Edits to a minibinder against an AraC-type arabinose-binding/dimerisation domain-containing protein

Target sequence: MPRLIASPTVVQAAGNKPKRIEEFVGRVNTQTEGVSVARMKSPPGWIEPGQRPDFEEITVVLQGTVRVHHEAGVLEVPAGQAVITAPGEWVKYETPDGAEYIAICLPAFSPDTVHRDETP

Starting binder sequence: SRREDERVVRRLLRLLAAAVKAGDVERFDRIARLFIREVERAPSLAFYYSYMEYYAAMLRQLQRNQ

Predicted starting complex, target first:
């Protein structure tokens, strides 16, 4: 039986500037452990500390570009494209010109499993 | 310093996580009050409040599953 998710829970993001995170599925909004699905609305100039998550993350970019720093370089992910980051990979996200994107974590995002670096 | 303030907040978050793992609501509440005071001193750390909300939701789910 399908269930309507009438609204997300809005949570605050890590990083240097306010970013809107709308968790539709995950530990807070739906008490789901296997996956989280959130819509991100990120302003120009947003950057967060790096992270080495225990989860897989899939990012689908709807508007703008997500810049992904990783140990071997930098990947630009523009609208219409996506990126998969594997568990245990170090990554650092920024959105120099802003972006709107969907973030999917498997298992669901948790502060215990994100392993975010300290803010410099 | 800001680094020192963040380290204190992150230590409190680890203690909150431990309280969740133990299912210990009273301990969680005590640590949460300290956490809130620390975050209020450093507005640049306000986003960590969302992490406490995650832990609170996980603790409530454990209580409902009993």
């Amino acid at each position: 039986m399908p269930r309507l998710i009438a609204s997300p829970t809005v949570v605050q993001a890590a990083g240097n500037k306010p970013k809107r995170i709308e968790e539709f599925v995950g530990r807070v909004n739906t008490q789901t452990e296997g996956v989280s699905v959130a819509r991100m609305k990120s302003p120009p100039g947003w950057i967060e500390p790096g992270q080495r998550p225990d989860f897989e993350e899939i990012t689908v970019v709807l508007q703008g570009t997500v810049r992904v720093h990783h140990e071997a370089g930098v990947l630009e992910v523009p609208a219409g494209q996506a990126v998969i980051t594997a568990p245990g990979e170090w990554v650092k996200y920024e959105t120099p010109d802003g972006a709107e994107y969907i973030a999917i974590c498997l298992p669901a995002f948790s502060p215990d499993t994100v392993h975010r670096d300290e803010t410099p | 310093s800001r680094r020192e303030d963040e380290r204190v907040v992150r230590r409190l978050l680890r203690l909150l996580a431990a309280a969740v793992k133990a299912g210990d609501v009273e301990r969680f509440d005590r640590i949460a009050r300290l956490f809130i005071r620390e975050v209020e001193r450093a507005p640049s750390l306000a986003f960590y409040y969302s992490y406490m909300e995650y832990y609170a939701a996980m603790l409530r789910q454990l209580q409902r599953n009993q």

All structures and binding outcomes below are computed predictions, and none was tested by experiment.

Trial 1. Tyr51Asp and Ala57Leu made the binder more likely to bind than the starting design, by the model. Tyr51 had rested against target Phe109 and Pro111 and hydrogen-bonded to Arg116. Aspartate gave up Phe109 but formed a salt bridge with Arg116. Leu57, also on the binder's third helix, kept the contact with target Val28 and reached Thr9. Either the charge pairing or the larger nonpolar surface may have helped. This design became the current lead.

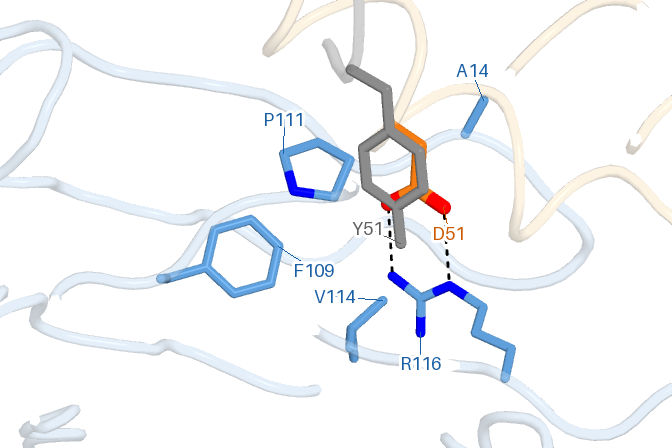
Tyr51Asp near target Phe109, Pro111 and Arg116, with the old side chain gray, the new one orange and target residues blue. The close-ups each come from a single predicted structure, whose polar contacts are dashed; a bond that most other predictions lack is treated as absent in the text.

Trial 2. With Ala17Leu and Ser50Gly, the model rated binding more likely. On the first helix, Leu17 lay against target Asp112, which alanine had only grazed. Gly50 lost serine's contact with target Ala13, and binder Tyr55 lost a hydrogen bond to Asp112. Leucine's longer reach may have outweighed these losses, though it was not tested alone. Both edits entered the current lead.

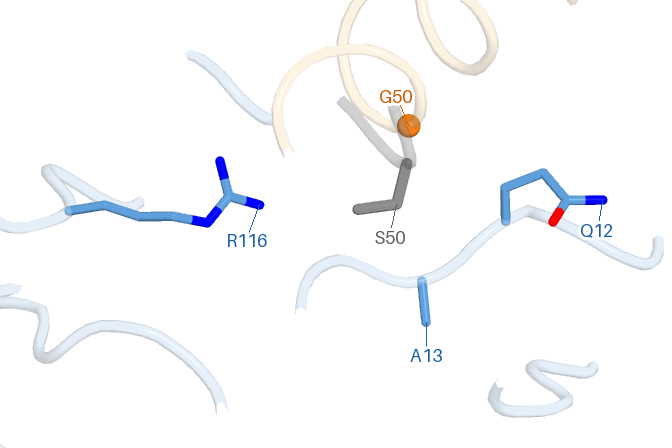
Ser50Gly beside target Gln12, Ala13 and Arg116.

Trial 3. Glu6Leu and Leu57Tyr left the binder far less likely to bind in the model. Glu6 had hydrogen-bonded to the backbone and side chain of target Thr119, which leucine's side chain cannot do. Tyr57 added contacts with target Thr9, Val10 and Val11, but the loss at the target's C-terminal tail probably mattered more. Neither edit was kept.

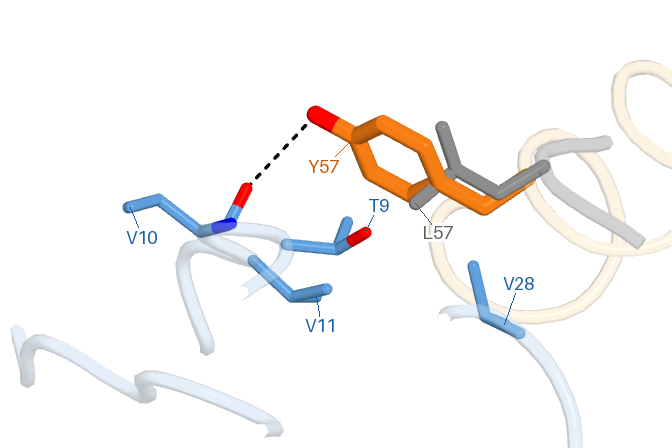
Leu57Tyr with target Thr9, Val10, Val11 and Val28.

Trial 4. Glu6Asn, Asp51Thr and Tyr55Trp made predicted binding much less likely and were discarded. The binder could no longer be placed reliably. The edits had altered the partners of target Thr119, Arg116 and the Asp112 backbone at once, so no single cause could be identified.

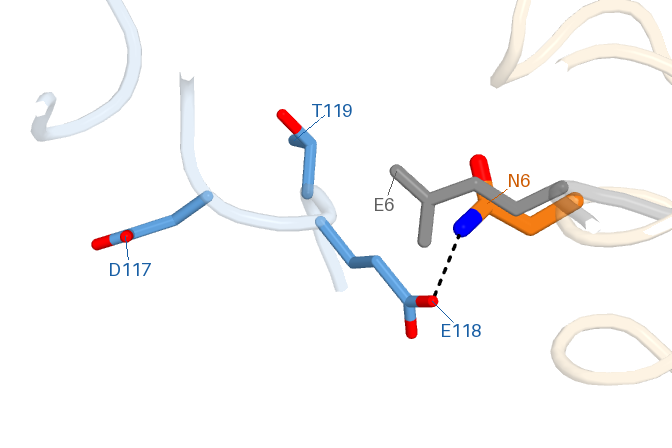
Glu6Asn and target Asp117, Glu118 and Thr119.

Trial 5. The model judged Arg10His with Gln61Leu less likely to bind, and the current lead stood. Arg10 had hydrogen-bonded to the backbone of target Arg116, whereas the shorter histidine bonded to that of Asp117. Binder Glu6 also lost its bonds to Thr119. Leu61 touched target Val28 as glutamine had, so the rearranged tail contacts seemed the likelier cause.

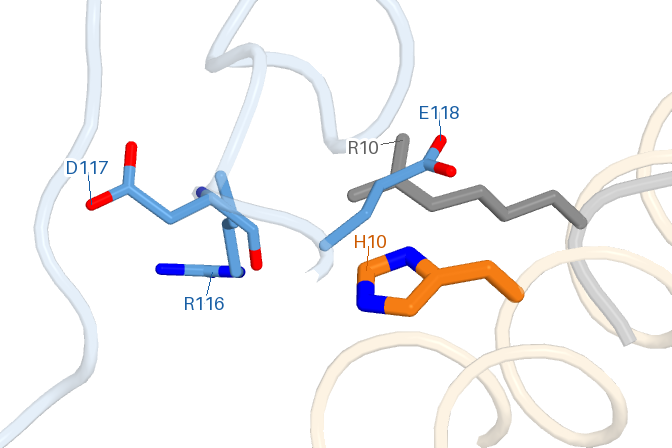
Arg10His beside target Arg116, Asp117 and Glu118.

Trial 6. Asp51Asn and Gln61Met lowered the modelled likelihood of binding and were dropped. Asparagine still touched target Pro111 but, being neutral, formed no salt bridge with Arg116. Met61 remained against target Val28. The binder shifted, and its Glu6 lost the bond to the Thr119 backbone, suggesting that the charge at position 51 had helped hold it in place.

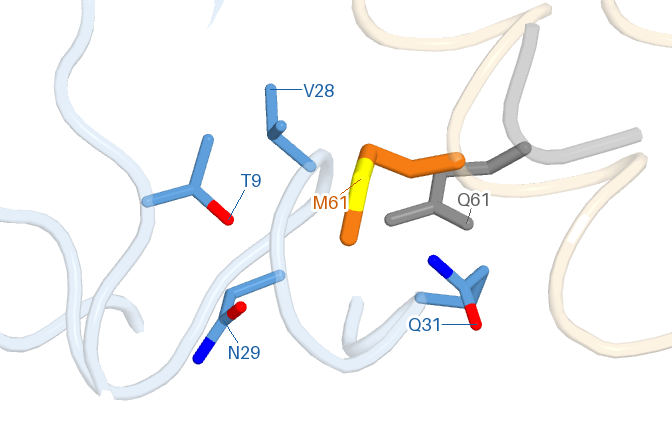
Gln61Met near target Val28, Asn29 and Gln31.

Trial 7. Binding was predicted to be far less likely after Glu6Gly, Phe47His and Leu57Val, and none was retained. His47 and Val57 preserved the contacts with target Pro49 and Val28, respectively. Glycine lost both bonds to target Thr119, and binder Arg10 let go of the Arg116 backbone. A loosened hold on the tail was again a plausible explanation.

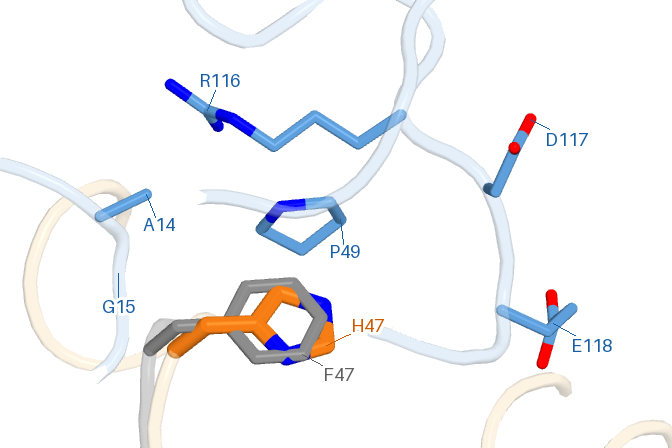
Phe47His with target Ala14, Gly15, Pro49 and Arg116.

Trial 8. Leu17Glu and Leu57Ala gave a design less likely to bind, by the model, and were set aside. Glu17 brought a negative charge close to target Asp112, where leucine had been neutral. Ala57 still met target Val28, but with a smaller side chain. Repulsion, thinner packing or both could account for the decline.

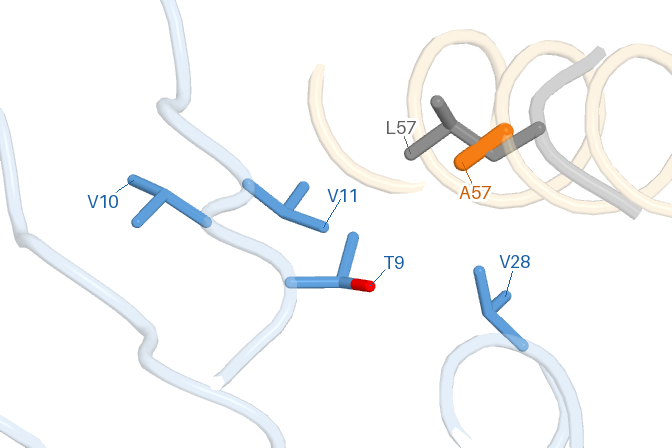
Leu57Ala near target Thr9, Val11 and Val28.

Trial 9. Arg2Lys with Tyr55Arg sharply reduced the predicted chance of binding. Lys2 lost arginine's contact with target Thr119. Arg55 stayed against target Pro111 but lacked tyrosine's hydrogen bond to the Asp112 backbone, and binder Glu6 lost its Thr119 bonds. A new salt bridge from binder Lys21 to Asp112 apparently did not compensate. The current lead was unchanged.

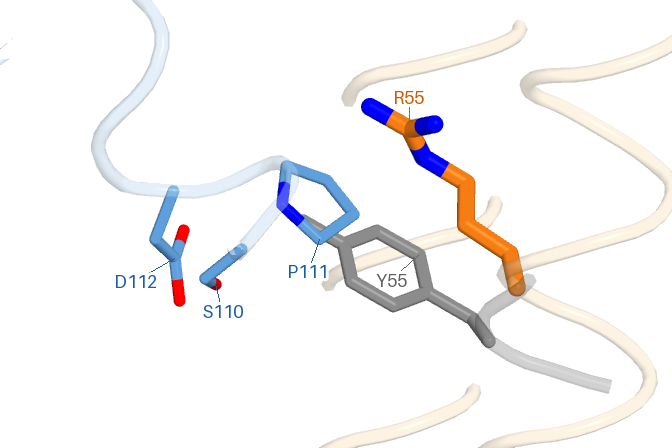
Tyr55Arg beside target Ser110, Pro111 and Asp112.

Trial 10. After Tyr54Phe and Met58Leu, the model found binding about as likely as before. Without the hydroxyl, Phe54 lost the hydrogen bond to target Glu23, along with the Val11 and Arg27 contacts, but stayed among Val28, Phe109 and Pro111. Leu58 reached target Arg27. Either the hydroxyl mattered little or leucine offset its loss. The edits were not carried forward.

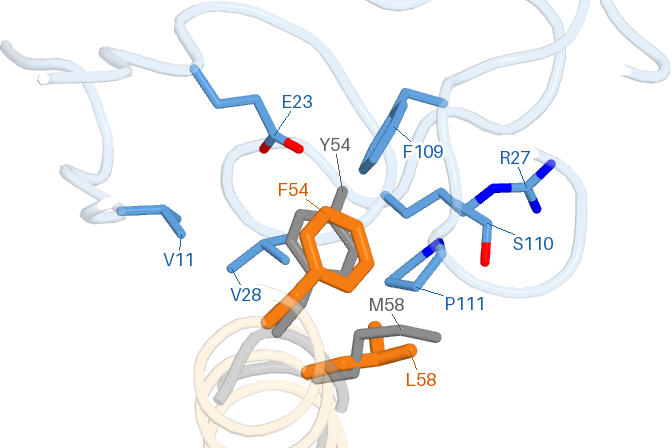
Tyr54Phe and Met58Leu among target Glu23, Arg27, Val28, Phe109 and Pro111.

Trial 11. Arg2Leu, Leu12Ser and Phe47Met raised the likelihood of binding, by the model. Leu2 touched target Thr119 as arginine had, position 12 had no lasting target contact before or after, and Met47 met target Pro49 more lightly than phenylalanine. The contacts did not explain the gain. All three edits joined the current lead.

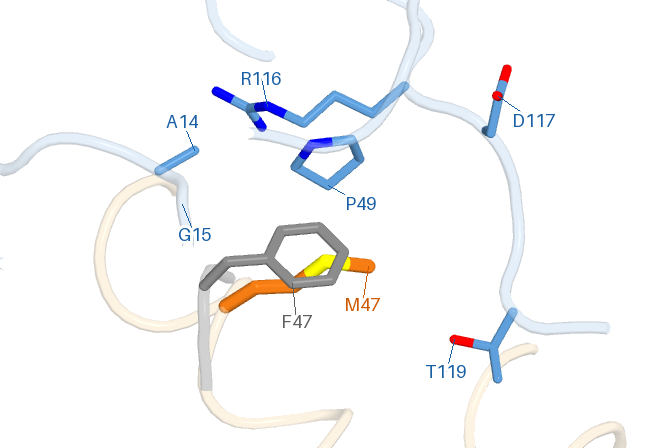
Phe47Met with target Ala14, Gly15, Pro49 and Arg116.

Trial 12. A design with Tyr49Thr, Tyr54Phe and Tyr55Asn was predicted to be less likely to bind and was not kept. Thr49 lost a faint contact with target Gln12. Phe54 retained its packing but not the bond to target Glu23, and Asn55 made no bond to the Asp112 backbone. The binder shifted, its Glu6 and Arg10 losing their bonds to the tail backbone. Since Phe54 had been tolerated in trial 10, Asn55 was the stronger suspect.

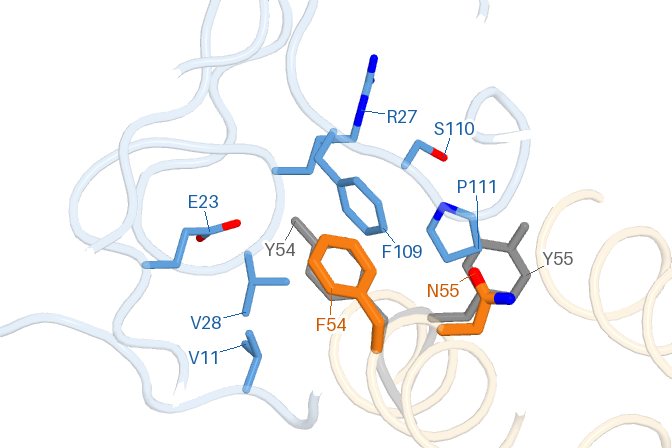
Tyr54Phe and Tyr55Asn near target Glu23, Phe109, Pro111 and Asp112.

Trial 13. Leu34Arg, Phe35Ala and Gln61Ala left the modelled chance of binding essentially unchanged. Positions 34 and 35, on the second helix, had no stable contact with the target in either form. Ala61 lost target Val28 but still touched Gln31, suggesting that a long side chain was not needed there. The current lead remained.

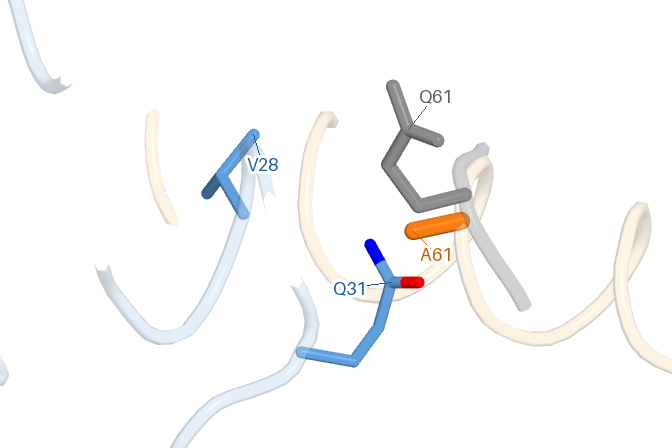
Gln61Ala beside target Val28 and Gln31.

Trial 14. With Glu6Gln, Leu17Phe and Asp51Val, the model considered binding far less likely, and the edits were rejected. No dependable complex emerged. Valine could not have kept aspartate's salt bridge to target Arg116, but the neutral amide at position 6 or the bulkier ring near target Asp112 may also have contributed.

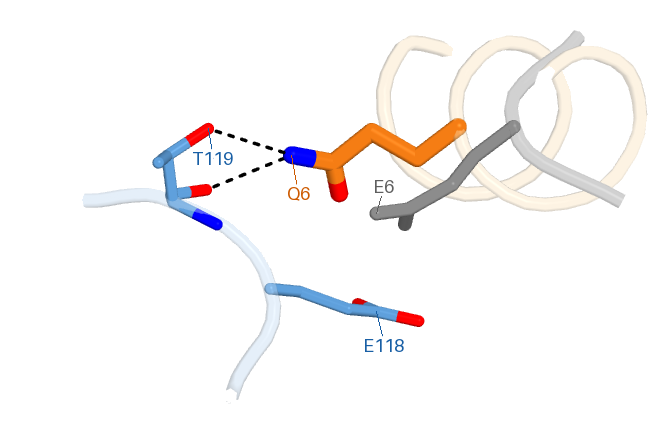
Glu6Gln and target Glu118 and Thr119.

Trial 15. Ser44Glu and Glu53Asp made no appreciable difference to the predicted likelihood of binding and were not adopted. Neither residue at position 44 engaged the target, and Asp53 merely brushed target Gln12, as glutamate had. Both sites appeared peripheral.

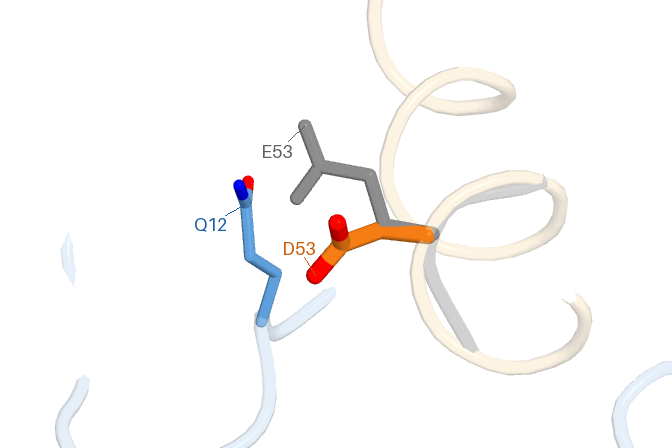
Glu53Asp beside target Gln12.

Trial 16. Asp51Tyr and Tyr54Trp were far less likely to bind, by the model, and both were discarded. The binder's position became uncertain. Tyr51 removed the charge that had paired with target Arg116, but the starting design had accommodated it. Tryptophan may therefore have been too large for the site among target Val11, Val28, Phe109 and Pro111, though it was not tested alone.

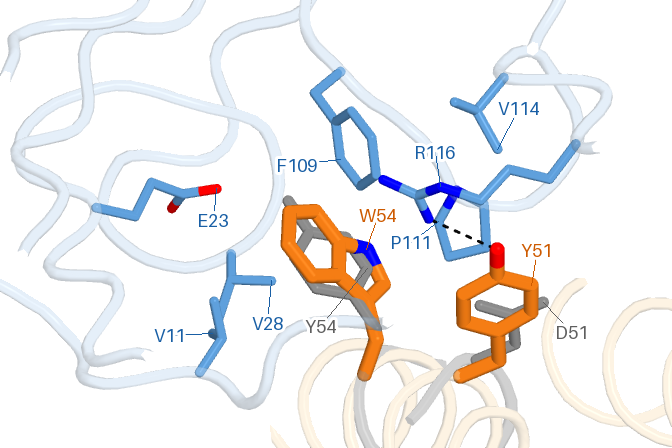
Tyr54Trp and Asp51Tyr with target Glu23, Val28, Phe109, Pro111 and Arg116.

Trial 17. The predicted chance of binding fell steeply with Glu53Asn and Tyr55Ile, so the current lead stayed. Asn53 gained a hydrogen bond to target Gln12, which glutamate had hardly reached. Ile55 kept tyrosine's contact with target Pro111 but had no hydroxyl for the Asp112 backbone. Nonpolar contact alone seemed insufficient at position 55.

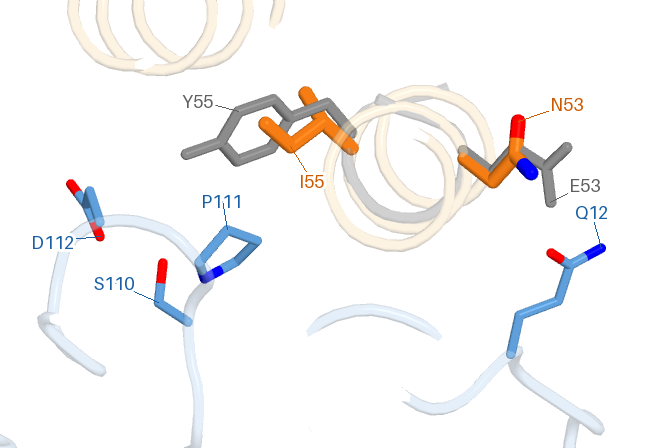
Tyr55Ile and Glu53Asn near target Gln12, Pro111 and Asp112.

Trial 18. Tyr55His and Asn65Met made binding much less likely in the model and were not retained. No binding arrangement was predicted with confidence. The shorter histidine may have failed to reach the target's Asp112 backbone, and methionine could not reproduce asparagine's hydrogen bond to target Gln31.

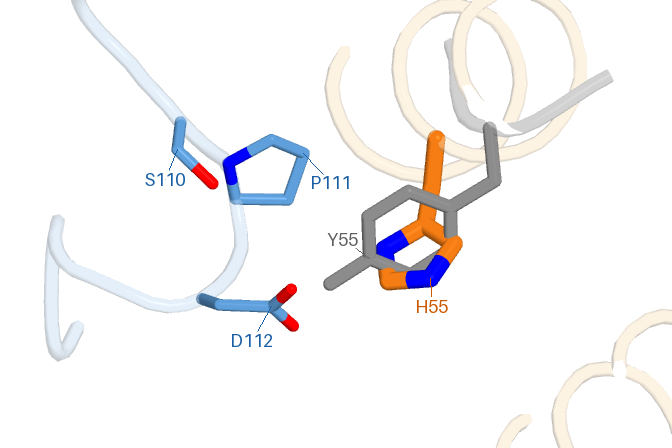
Tyr55His and target Ser110, Pro111 and Asp112.

Trial 19. The model rated Tyr49His, Met58Gly and Gln61Val far less likely to bind, and they were dropped. His49 lost a marginal contact with target Gln12, Gly58 lost Arg27, and Val61 kept Gln31 but not Val28. Binder Tyr54 also parted from target Phe109. Glycine and valine both favor helices less than the residues they replaced, so the third helix may have suffered along with the packing.

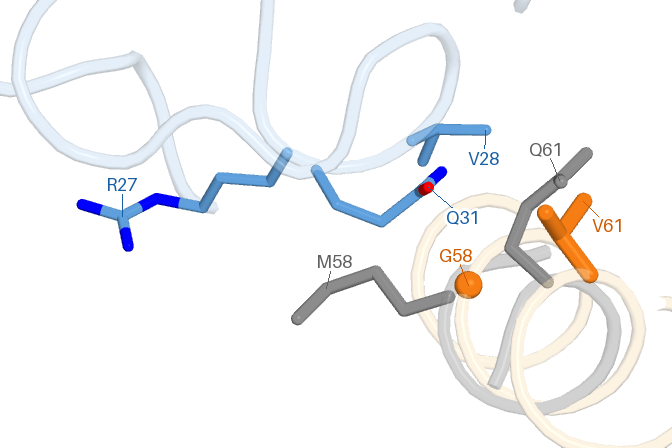
Gln61Val and Met58Gly beside target Arg27, Val28 and Gln31.

The best design was that of trial 11, which carried Arg2Leu, Leu12Ser, Ala17Leu, Phe47Met, Ser50Gly, Tyr51Asp and Ala57Leu. By the model, it was far more likely to bind than the starting design, and its interface was predicted with confidence.

Final binder sequence: SLREDERVVRRSLRLLLAAVKAGDVERFDRIARLFIREVERAPSLAMYYGDMEYYALMLRQLQRNQ

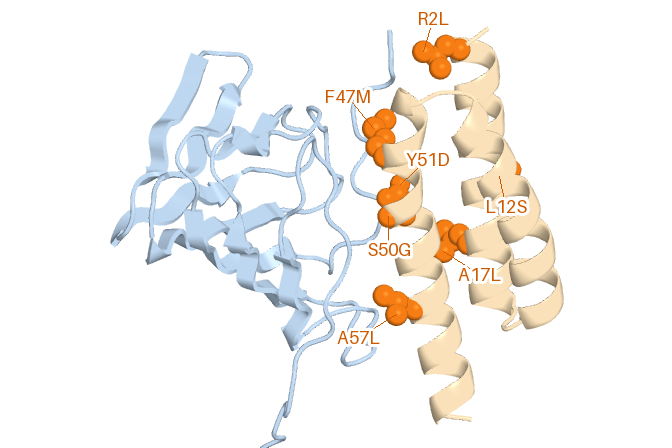
The whole final complex, with the target pale blue, the binder pale orange and side chains that differ from the start as orange spheres.

The predictions favored a binder that engaged the target's loops with its first and third helices, although edits were always combined and single-residue preferences remain inferences. On the third helix, they favored aspartate at 51 to pair with target Arg116, and tyrosine at 55 to cover Pro111 and bond to the Asp112 backbone. Position 54 suited a tyrosine or phenylalanine ring among target Val28, Phe109 and Pro111. Leucine at 57 and methionine or leucine at 58 supplied nonpolar contact with target Val28 and Arg27, while position 61 tolerated alanine.

On the first helix, the predictions favored Glu6 and Arg10 to hydrogen-bond to the backbone of the target's tail, at Thr119 and Arg116, and leucine at 17 against Asp112. Every design that replaced binder Glu6, Asp51 or Tyr55 was predicted to fare worse. The results also argued against an acidic residue at 17, tryptophan at 54 and glycine at 58, and against gaining peripheral contacts at the expense of the bonds to the target's backbone.